A binder for this site has to cover nonpolar side chains on a surface of helices, strands and loops, while accommodating the charged groups and exposed backbone around them. The target is an MRM3-like substrate binding domain-containing protein from Streptomyces, possibly a single domain of it, and the binder is a 71-residue minibinder with two helices.

Target sequence: MTPIDAIKDPRIATARSLATRAGRDAAGLCLVEGPSLIRQARAAGARLAYVLTSVDATGDDPSLHAELCDAHMPVHTVRAGLLRKITGGAKPVDWLAVAHLPAPCSTVAPAGSPTRRPR

Starting design: VSEREELEDELRQLEDFLDFLRLQAEALRRKHRRSGRAYSSEFRRQWSILMKAYASARRRLDEVKRRLRAA

All structures and effects on binding come from prediction and are best read as informed estimates, since none has been measured. Each trial makes a replacement in the binder and is compared with the reference, the best design up to that point.

## Trial 1: Phe17Tyr

Carrying Phe17Tyr, the binder is predicted to bind far more weakly than the starting design. In the first helix, Phe17 rests against the target's Val32, Leu37, Gln40 and Ala41, whereas the tyrosine variant cannot be placed reliably. This largely nonpolar patch may have neither room nor a partner for a hydroxyl. Phenylalanine stays.

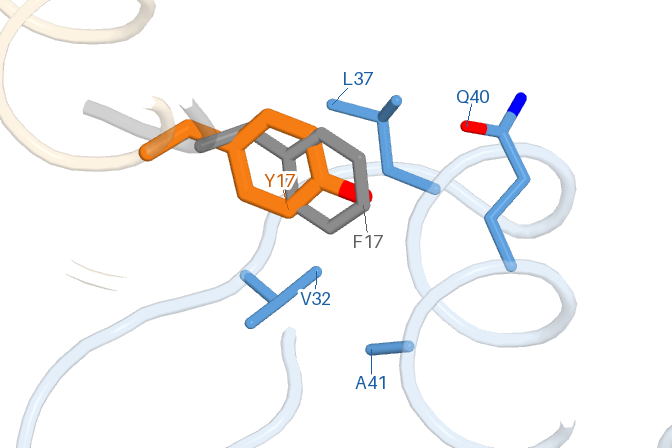
Phe17Tyr beside the target's Val32, Leu37, Gln40 and Ala41, with the old side chain gray, the new one orange and target residues blue. Throughout, dashed lines are the polar contacts of just the one model drawn; the text follows the consensus of the predictions, so the two can differ.

## Trial 2: Glu6Trp

The predicted affinity with Glu6Trp is greatly improved. Glu6, early in the first helix, only grazes the target's Lys91, while tryptophan lies against both Lys91 and Pro92. The broad indole plausibly suits the lysine's methylene chain and the proline ring.

Nearby, the binder's Gln13 shifts its hydrogen bond with the target's Glu33 to that residue's backbone, gains another to Lys91 and meets Leu37. The binder's Asp9 no longer packs against the target's Ala90. This variant becomes the reference.

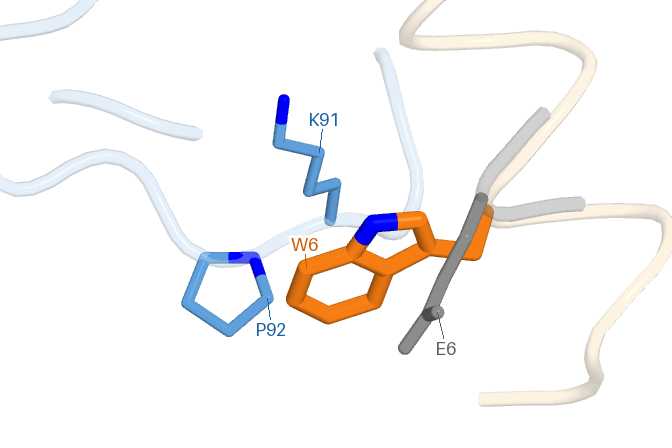
Glu6Trp with the target's Lys91 and Pro92.

## Trial 3: Gln13Ile

The modelled outcome of Gln13Ile for engagement of the target is an improvement. Isoleucine, in the first helix, keeps the glutamine's packing against the target's Glu33, but gives up the Leu37 contact and the hydrogen bonds to Glu33 and Lys91. Meanwhile the binder's Glu10 forms a salt bridge with Lys91. That pairing may outweigh the lost bonds, whose formation carries a cost in displaced water. Ile13 joins Trp6 in the reference.

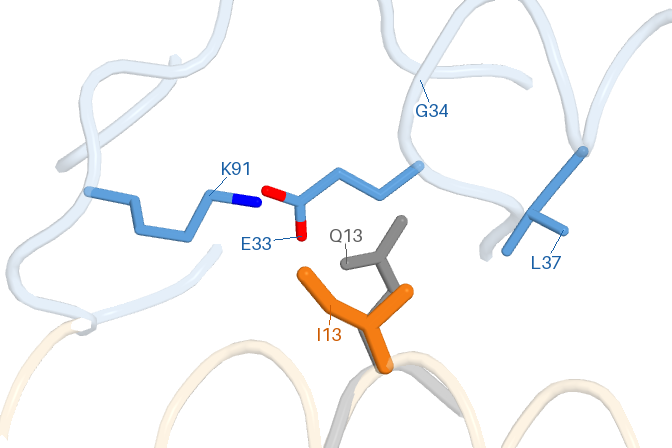
Gln13Ile with the target's Glu33, Gly34, Leu37 and Lys91.

## Trial 4: Asp19Glu

For the Asp19Glu variant, the computed affinity holds steady. Asp19, in the first helix, forms a salt bridge with the target's Arg117; the longer glutamate loses it and only brushes the target's Arg21. This bridge appears dispensable, perhaps because water competes for both charges. The reference keeps aspartate.

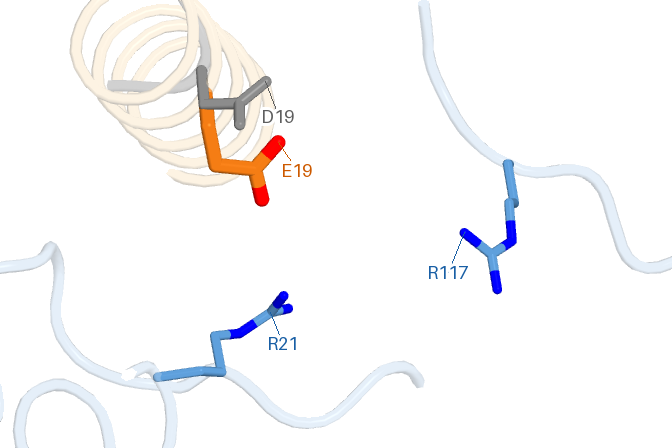
Asp19Glu with the target's Arg21 and Arg117.

## Trial 5: Gln24Arg

The binding outlook for Gln24Arg is likely neutral. Arginine preserves the glutamine's packing from the first helix onto the target's Ala46 and Pro102, adds Gly45, and hydrogen-bonds to the backbone of Ala44 and Gly45. Desolvating its charge may cancel the benefit. The replacement is not retained.

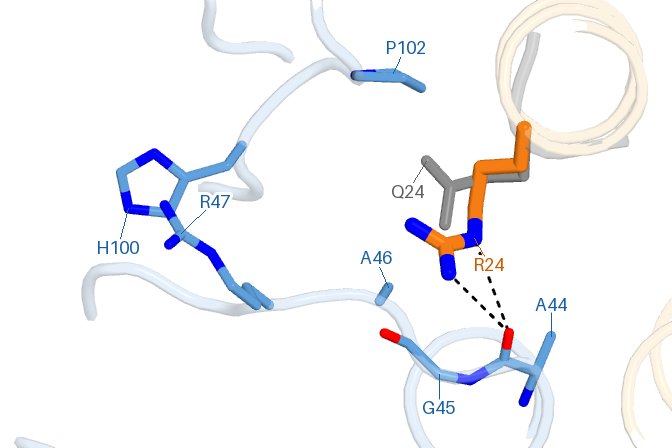
Gln24Arg with the target's Ala44, Gly45, Ala46, Arg47, His100 and Pro102.

## Trial 6: Arg37Leu

With Arg37Leu, the binder probably binds much as the reference does. The position lies in the binder's connecting loop, where neither side chain makes lasting contact with the target, so exchanging charge for a nonpolar group has little to act on. Arginine remains.

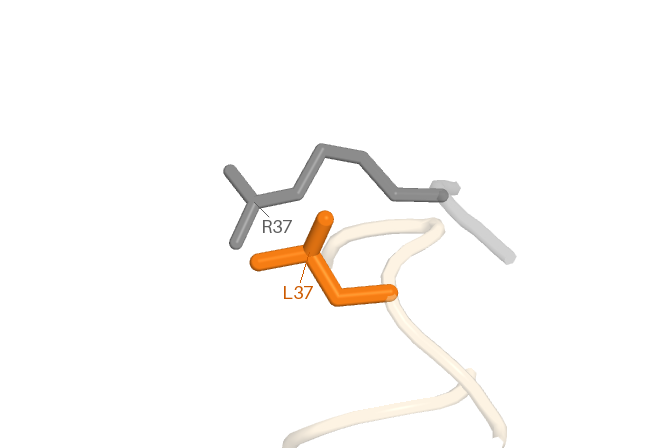
Arg37Leu, with no target residue near enough to draw.

## Trial 7: Gln46Arg

Predicted affinity is essentially unaltered by Gln46Arg. From the second helix, glutamine skims the target's Ala43, Ala44 and Gly45, and arginine skims only the latter two. None offers an opposite charge. The binder's Phe20 also loses contact with the target's Leu101, at no evident cost. The reference stands.

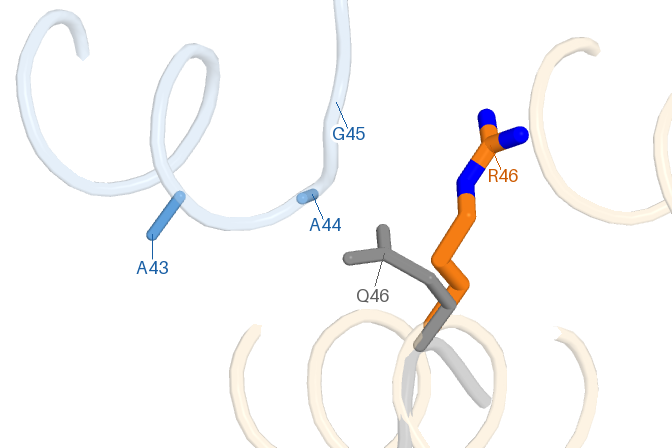
Gln46Arg with the target's Ala43, Ala44 and Gly45.

## Trial 8: Ala53Ile

Ala53Ile brings no appreciable change in modelled engagement. Alanine in the second helix scarcely reaches the target's Gln40, whereas isoleucine packs against Gln40, Ala43 and Ala44. However, the binder's Ile49 loses its contact with Ala44, suggesting that packing is redistributed more than increased. Alanine is kept.

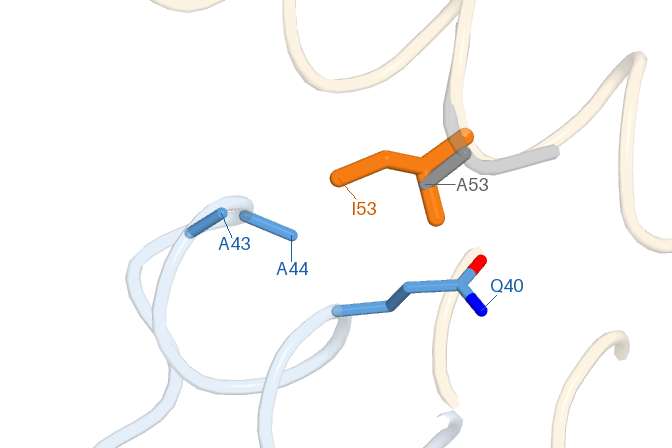
Ala53Ile with the target's Gln40, Ala43 and Ala44.

## Trial 9: Leu50Ile

For the Leu50Ile variant, the expected affinity stays about level. Changing the branching of this second-helix side chain turns a glancing contact with the target's Ala44 into closer packing. An alanine presumably offers too little surface for this to matter, and the replacement is set aside.

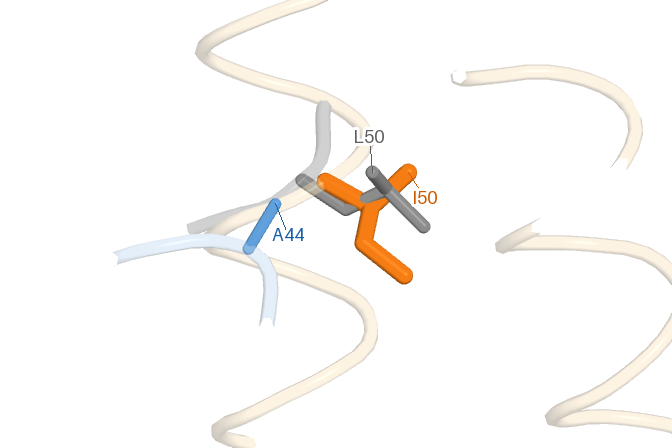
Leu50Ile with the target's Ala44.

## Trial 10: Ala71Val

The predicted outlook for Ala71Val is neutral. At the binder's C-terminus, neither residue touches the target consistently, leaving the extra methyl groups no target surface to cover. The reference is unchanged.

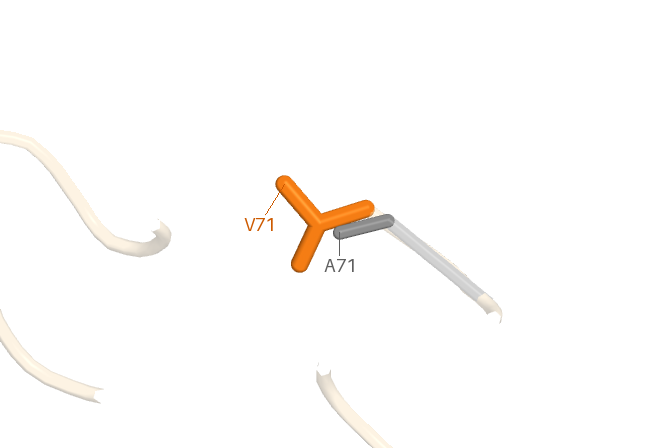
Ala71Val, with no target residue within drawing range.

## Trial 11: Gln46Val

Carrying Gln46Val, the binder probably holds the target about as well as the reference. Of the glutamine's light contacts with the target's Ala43, Ala44 and Gly45, valine keeps only Ala44, and the binder's Phe17 loses contact with the target's Gln40. Since long, charged and short, nonpolar replacements fare alike, position 46 appears peripheral. Glutamine stays.

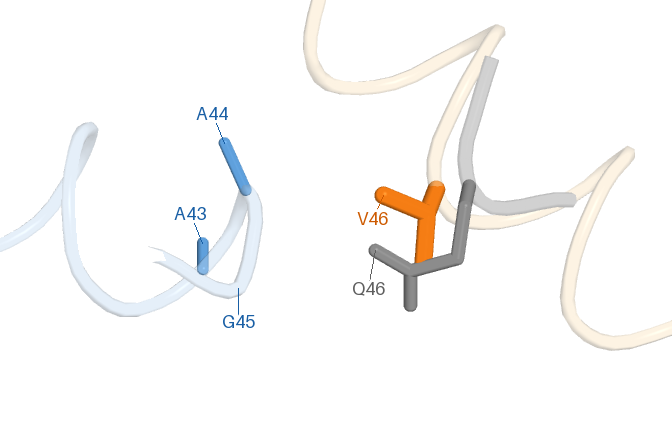
Gln46Val with the target's Ala43, Ala44 and Gly45.

## Trial 12: Arg60His

Computed affinity with Arg60His is effectively unaltered. Arginine reaches from the second helix just to the target's Ser36, Leu37 and Gln40, while the shorter histidine makes no persistent contact. Such marginal touches seem to contribute little. Histidine is not carried forward.

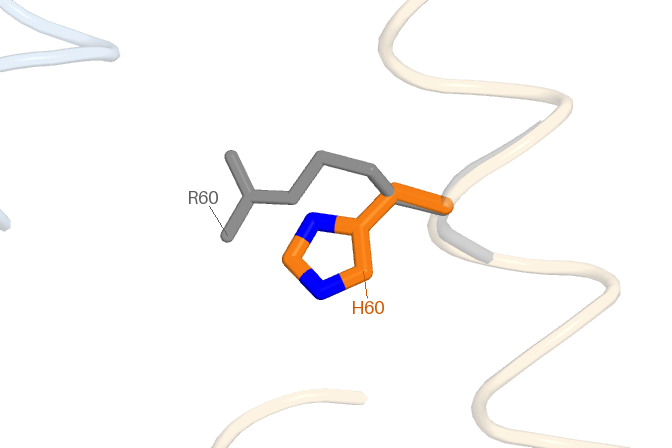
Arg60His, with the old binder laid onto the new pose and no target residue close enough to draw.

## Trial 13: Asp9Glu

The predicted outcome of Asp9Glu for engagement is a loss. In the first helix, Asp9 packs against the target's Gly89 and Lys91 and hydrogen-bonds to the backbone of Ala90 and Lys91. Glutamate keeps the packing and the Ala90 bond, but loses the Lys91 bond and brings its negative charge near the target's Glu33.

In addition, the binder's Arg12 approaches the target's similarly charged Arg119, and the binder's Glu5 loses contact with the target's Ala90. The extra methylene probably carries the carboxylate past its best position on this loop. Aspartate is retained.

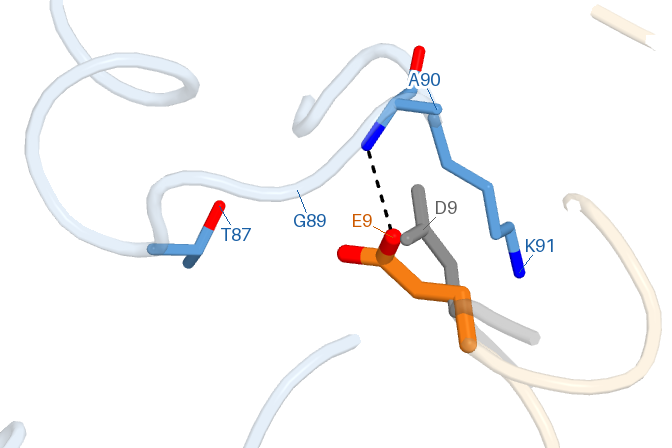
Asp9Glu with the target's Thr87, Gly89, Ala90 and Lys91.

## Trial 14: Arg34Ala

For the Arg34Ala variant, modelled affinity holds steady. Arginine, late in the first helix, only just meets the target's Cys105, and alanine has no sustained contact. The long side chain appears to add little, and the reference stays as it is.

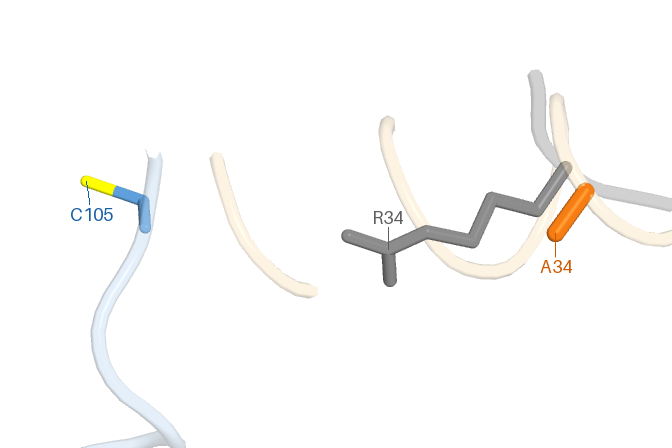
Arg34Ala with the target's Cys105.

## Trial 15: Phe17Leu

The predicted binding outlook for Phe17Leu is strongly negative. The phenyl ring contacts the target's Val32, Leu37, Gln40 and Ala41, but with leucine no dependable binding arrangement emerges. Together with the tyrosine result, this suggests that the patch needs a flat ring of the right size without a polar tip, and that hydrophobicity alone is insufficient. Phe17 remains.

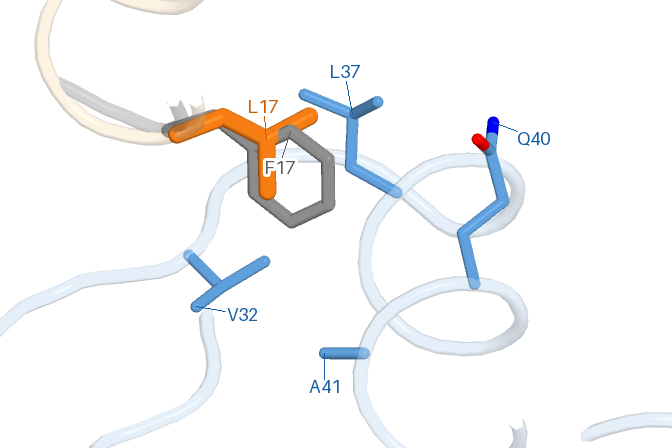
Phe17Leu laid onto the earlier design's pose, with the target's Val32, Leu37, Gln40 and Ala41.

## Trial 16: Arg30Gln

With Arg30Gln, the binder is expected to bind about as strongly as the reference. Both side chains pack from the first helix against the target's Cys105, so this contact apparently needs no charge. The binder's Leu23 gains contact with the target's Arg116 without clear benefit. The replacement is not adopted.

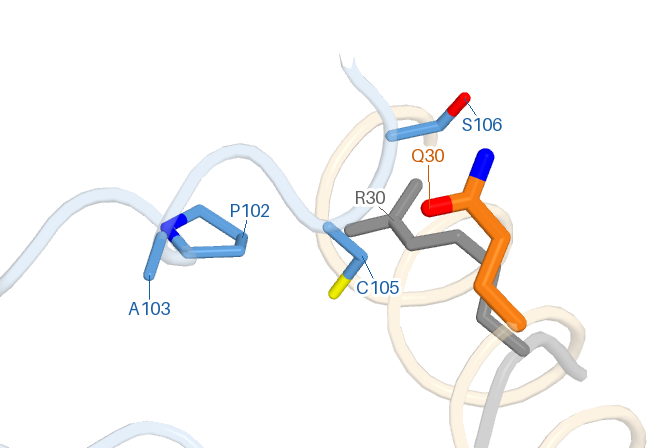
Arg30Gln with the target's Pro102, Ala103, Cys105 and Ser106.

## The resulting design

The best design is Glu6Trp/Gln13Ile, which has a confidently modelled interface and is predicted to bind far better than the starting design.

Final sequence: VSEREWLEDELRILEDFLDFLRLQAEALRRKHRRSGRAYSSEFRRQWSILMKAYASARRRLDEVKRRLRAA

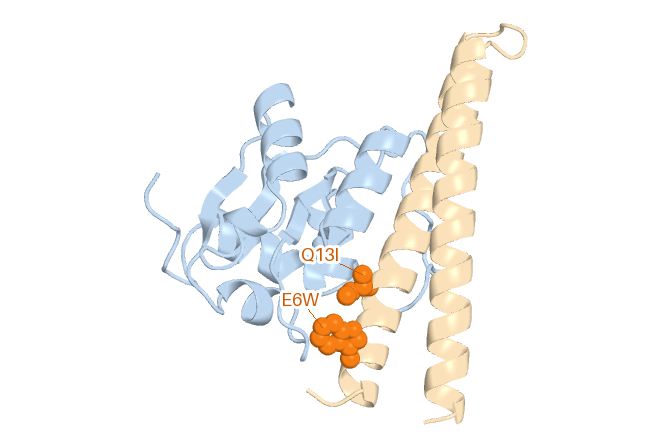
The whole final complex, with the target pale blue, the binder pale orange and side chains that differ from the start as orange spheres.

The predictions favor an interface carried mainly by the binder's first helix. They call for phenylalanine at position 17 on the patch around the target's Val32 and Leu37, a large aromatic such as tryptophan at 6 against Lys91 and Pro92, and the short aspartate at 9 for the loop backbone. At 13 they prefer nonpolar isoleucine to glutamine, with the binder's Glu10 pairing with the target's Lys91.

The binder's Phe20 covers the target's Cys30, Ala46, Ala99 and Leu101, while the binder's Arg12, Glu15 and Asp16 pair with the target's Glu33, Arg117 and Arg119, respectively, although none of these positions is tested by replacement. The changes tried in the second helix, connecting loop and C-terminus make little predicted difference. The models argue against tyrosine or leucine at position 17, and against lengthening the acid at position 9, which brings it near the target's Glu33.